An asparagine on a strand of the target, a DUF1697 domain-containing protein from Phyllobacteriaceae, sits at the heart of this site, hydrogen bonded to a cluster of acidic side chains from a 78-residue minibinder. Around it lie basic residues, a phenylalanine and a glycine-rich loop. The structures and every effect on binding described here are computed, not measured, and reflect how a predictive model judges the interface.

Target sequence: MTTYIVLFRGINVGGNKVVKMETLRTVLNKAGFTDVKTYIQSGNLVLTSNQTARRVGESISALFPTTFGFESRVSVRNIDEWNCMIAKNPYPGASDNPKSLHAVILDGDPTESALADFAGKASESESFTLRNRVLYLYTPDGFGTSKLALALDKVLKVPLTARNWRTVLTIQKMAAAI

Starting binder sequence: EPTVTLEEFRKMSDAEKLAVINAYFKDRPGAALIKKVFSPAGSEPEDILDILENEFAANGLTLTLNGKTITYKELFKQ

The binder meets the target mainly through a loop and the fourth helix that follows it, while its second helix lies against target V13 and G14. Each design is made from the baseline, meaning the best binder so far, and compared with it.

The first design is E44->H. Binder E44, in the loop, rests against target R163 and T167 and hydrogen bonds to T167 and to both the backbone and side chain of N164. The change is predicted to impair binding. The model cannot place this binder reliably, and a likely reason is that histidine cannot mimic a carboxylate accepting hydrogen bonds beside an arginine.

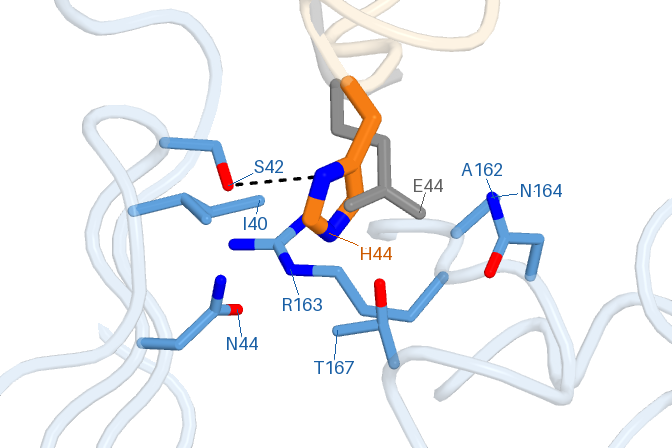
E44->H near target R163, N164 and T167, with the old side chain in gray, the new one in orange and target residues in blue. Dashes in these pictures mark polar contacts in a single prediction; only those that persist from model to model count as bonds in the text.

L18->D + I51->L alters two hydrophobic positions: binder L18 in the second helix touches target V13, and I51 in the fourth lies on target F143 and G144. This pair is predicted to impair binding, and the starting sequence remains the baseline. No dependable complex emerges. A charge beside valine or a reshaped side chain against phenylalanine could each be responsible.

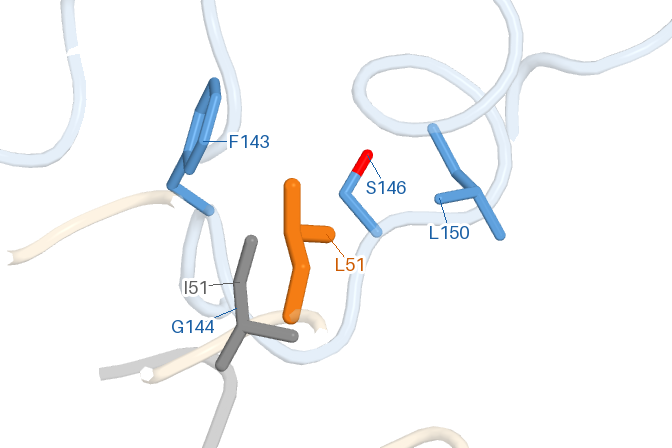
I51->L beside target F143, G144 and L150.

In K36->R + E44->D, binder K36 in the third helix has no lasting contact with the target, whereas E44 bonds to target N164 and T167. Together the changes are predicted to improve binding, and both enter the baseline. D44 keeps the hydrogen bonds to T167 and the N164 backbone, and it and binder D47 now press against N164, although binder E46 loses its salt bridge to target K99 and the second helix loses some packing. R36 stays off the interface, so a closer fit by the shorter acid is plausible, though aspartate is not tested alone.

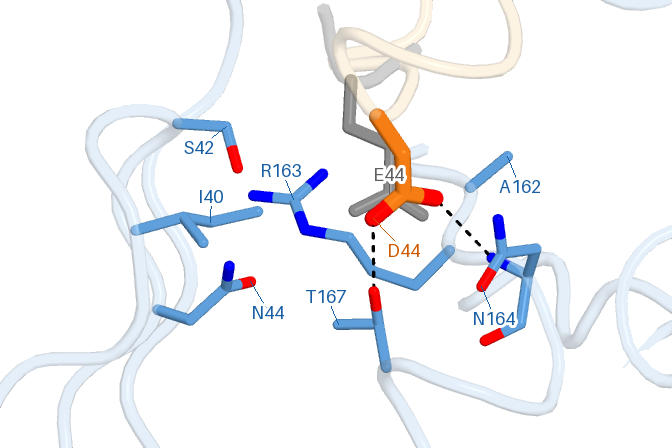
E44->D among target R163, N164 and T167.

G42->Y adds a side chain to the binder loop, where glycine offers only a backbone hydrogen bond to target R163. It is predicted to improve binding greatly and is carried forward. The tyrosine lies against target F143 and hydrogen bonds to the backbone of A149. Nearby, binder S39 and A41 engage target D153, and the backbone of binder S43 bonds to target S42. The gain probably comes from covering a hydrophobic surface that glycine leaves open.

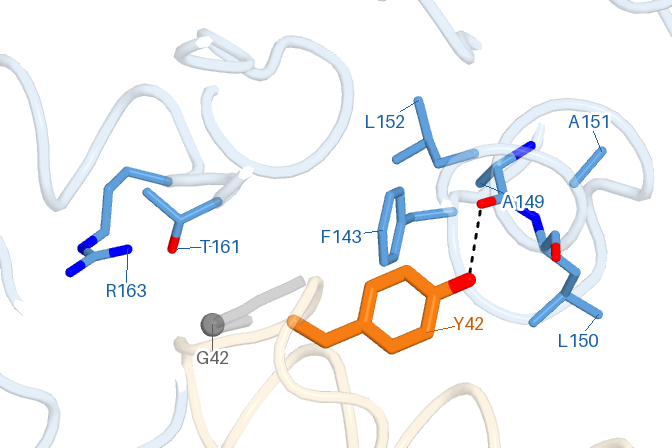
G42->Y with target F143, A149 and L150.

Next is A41->V + I51->A. Binder A41 touches target D153 and pairs backbone to backbone with A162, while binder I51 contacts target F143 and L150. The combination is predicted to impair binding and is dropped. V41 preserves the pairing and reaches target L160, but A51 only grazes G144, and hydrogen bonds from binder N22, S39 and S43 disappear. Lost hydrophobic bulk at position 51 may outweigh whatever valine adds.

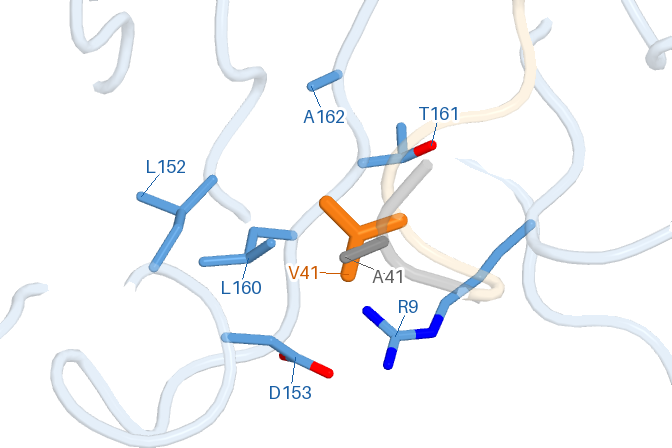
A41->V next to target D153, L160 and A162.

Y42->L + A57->E replaces the tyrosine that meets target F143 and the A149 backbone, along with a fourth-helix alanine that makes no consistent contact. This design is predicted to improve binding and becomes the baseline. L42 still leans on F143, binder I51 regains target G144, and E57 remains unengaged. The tyrosine's hydrogen bond thus seems dispensable, with nonpolar packing the useful feature, though the gain cannot be assigned to either change alone.

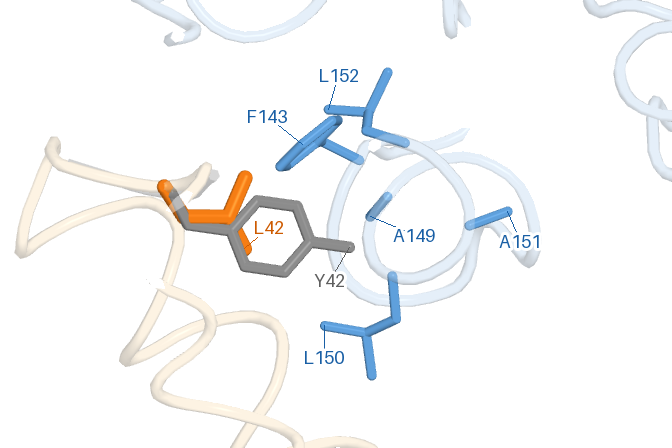
Y42->L alongside target F143, A149 and L150.

I51->G removes the binder side chain that now sits among target F143, G144, A149 and L150. On its own, it is predicted to impair binding severely. Glycine merely brushes G144, and binder N22 loses its hydrogen bond to target N16. The likely cost is an uncovered hydrophobic patch, perhaps compounded by glycine's tendency to loosen a helix.

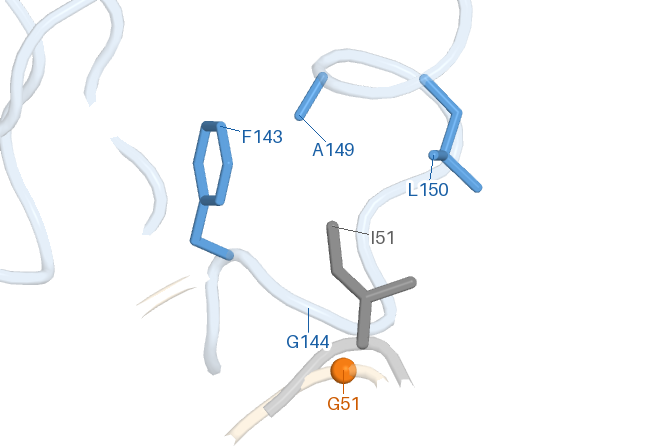
I51->G facing target F143, G144, A149 and L150.

In A19->G + E46->K, binder A19 in the second helix only skims target G14 and G15. Binder E46, early in the fourth helix, touches target K99, hydrogen bonds to N164 and forms a salt bridge with R166. The pair is predicted to impair binding sharply. K46 holds no stable contact, as might be expected of a positive charge facing lysine and arginine, although the helical glycine may contribute too.

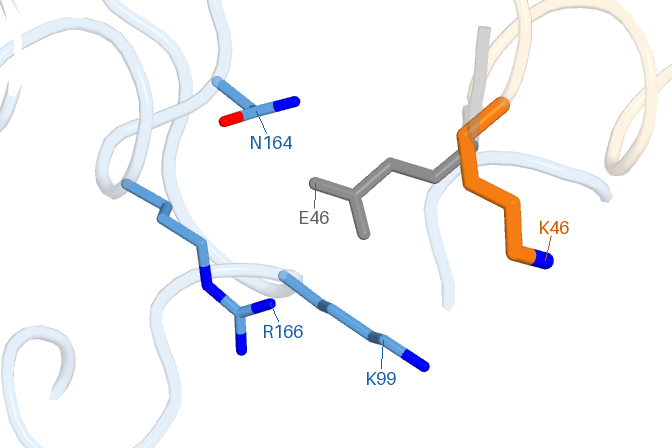
E46->K near target K99, N164 and R166.

D50->Y exchanges the fourth-helix aspartate that forms a salt bridge with target K99 for an aromatic residue. It is predicted to impair binding greatly, leaving the baseline as it is. The binder's position becomes uncertain, so new contacts cannot be read. Either the charge pair matters or the ring is too bulky here, and both may be true.

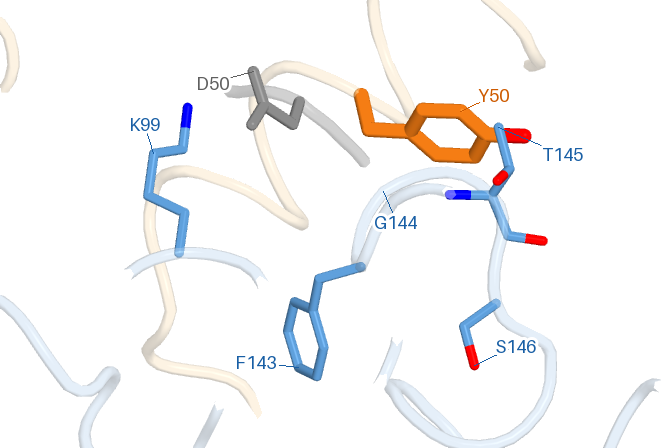
D50->Y laid onto the baseline's pose, with target K99, F143 and T145.

S43->M + D47->Y changes two small polar residues. Binder S43 bonds to target R163 and, through its backbone, to target S42; binder D47 bonds to target H102 and N164 and touches F143. These changes are predicted to impair binding heavily. The model settles on no trustworthy arrangement, possibly because large, mostly nonpolar side chains crowd a close network of hydrogen bonds.

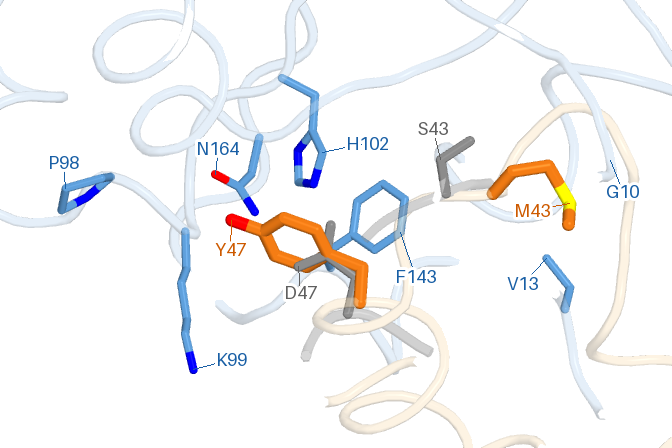
S43->M + D47->Y with target H102, F143 and N164.

S43->N + D47->E lengthens the same binder residues, the partners of target R163 and of H102 and N164, while keeping them polar. This design is also predicted to impair binding by a wide margin. E47 retains the hydrogen bonds, and N43 adds others, including to target T161 and the F8 backbone, so the local contacts do not explain the result. One clue is that binder D44 loses its packing on N164 and its bond to that backbone, suggesting a displaced loop.

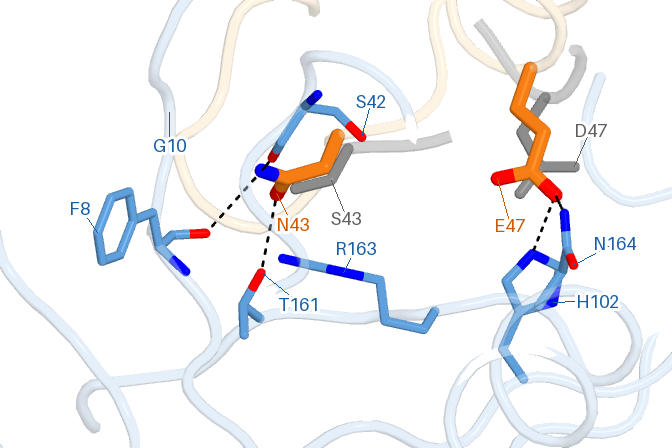
S43->N + D47->E amid target F8, H102, T161, R163 and N164.

With S43->T + E46->N, the serine beside target R163 gains a methyl group, and the glutamate paired with target R166 becomes a shorter, neutral amide. The two are predicted to impair binding markedly. No reliable pose remains to inspect; the missing charge, branching in a snug loop, or both could account for it.

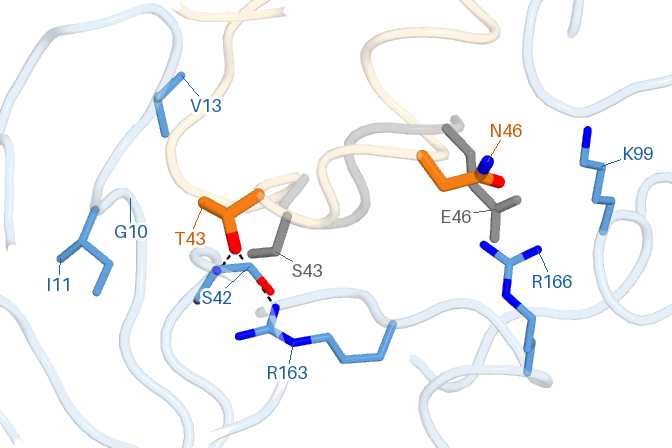
S43->T + E46->N near target S42, K99, R163 and R166.

P40->L + E46->L puts leucine in place of the loop proline resting on target R9 and of the glutamate contacting target K99, N164 and R166. It is predicted to impair binding strongly, and the docking is left unresolved. Leucine cannot supply glutamate's polar bonds, and losing proline may also slacken the loop.

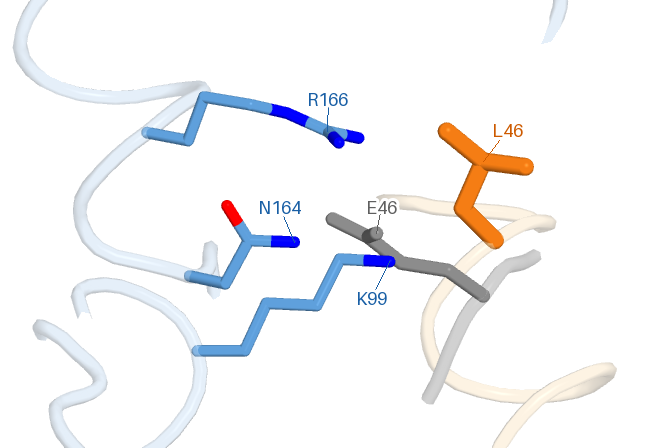
E46->L beside target K99, N164 and R166.

P40->Y + I48->V again replaces the proline on target R9, and trims binder I48, a fourth-helix residue that scarcely reaches target V13. This is predicted to impair binding substantially. Y40 lies on target L150 instead of R9, V48 stays marginal, and binder D47 no longer packs against N164. The switch of partner hints at a shifted loop, though the valine's share is unknown.

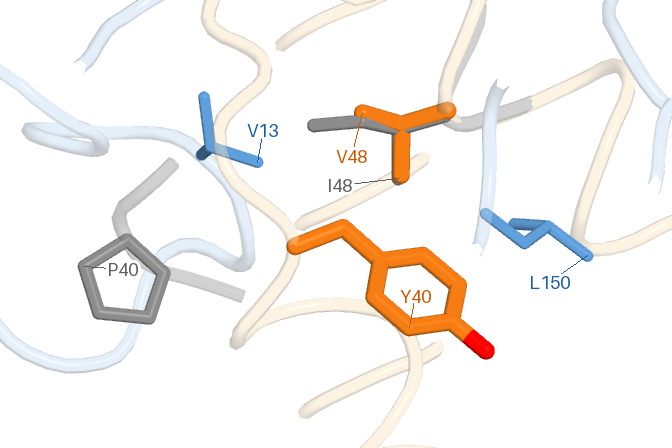
P40->Y + I48->V with target V13 and L150, the old binder laid onto the new pose.

A19->P + D44->Y changes the alanine at the edge of target G14 and G15 and the aspartate bonded to target T167 and the N164 backbone. The design is predicted to impair binding severely and is set aside. It yields no credible complex. Proline may distort the second helix, and tyrosine probably fits poorly where a small acid sits.

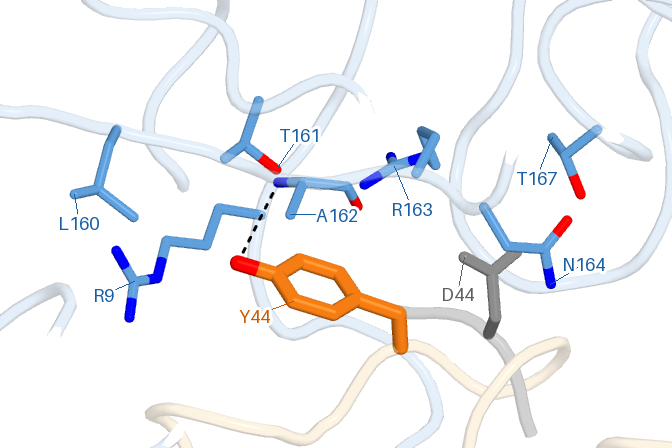
D44->Y among target R163, N164 and T167.

The best design overall is the baseline reached with Y42->L + A57->E. Relative to the start it carries K36->R + G42->L + E44->D + A57->E, which together are predicted to improve binding greatly, and its interface is modelled with confidence.

Final binder sequence: EPTVTLEEFRKMSDAEKLAVINAYFKDRPGAALIKRVFSPALSDPEDILDILENEFEANGLTLTLNGKTITYKELFKQ

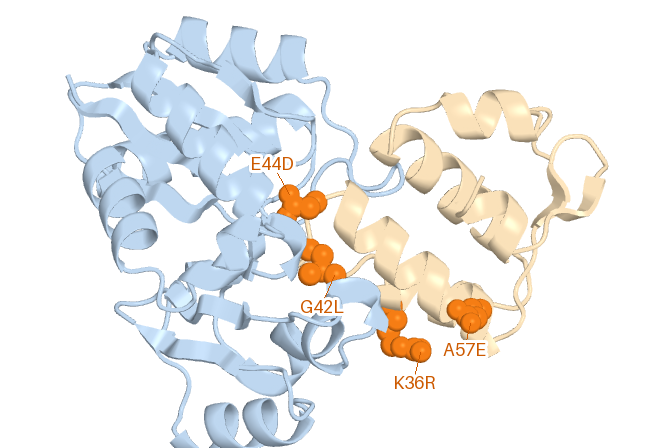
The whole final complex, with the target pale blue, the binder pale orange and side chains that differ from the start as orange spheres.

The predictions favor a binder that presents acids to the target's polar, basic region: D44 at target N164 and T167, E46 at R166, D47 at H102 and N164, and D50 at K99. Beside these they favor substantial hydrophobic side chains, L42 and I51, on the patch around target F143. Single changes support the roles of binder positions 42, 44, 50 and 51, while the evidence for 46 and 47 comes from paired changes, as does the case for keeping proline at 40 and a small serine at 43. The things to avoid are glycine at 42 or 51, rings or other non-acidic side chains in place of the acids, and extra bulk at 43 and 47, even when it brings additional modelled hydrogen bonds.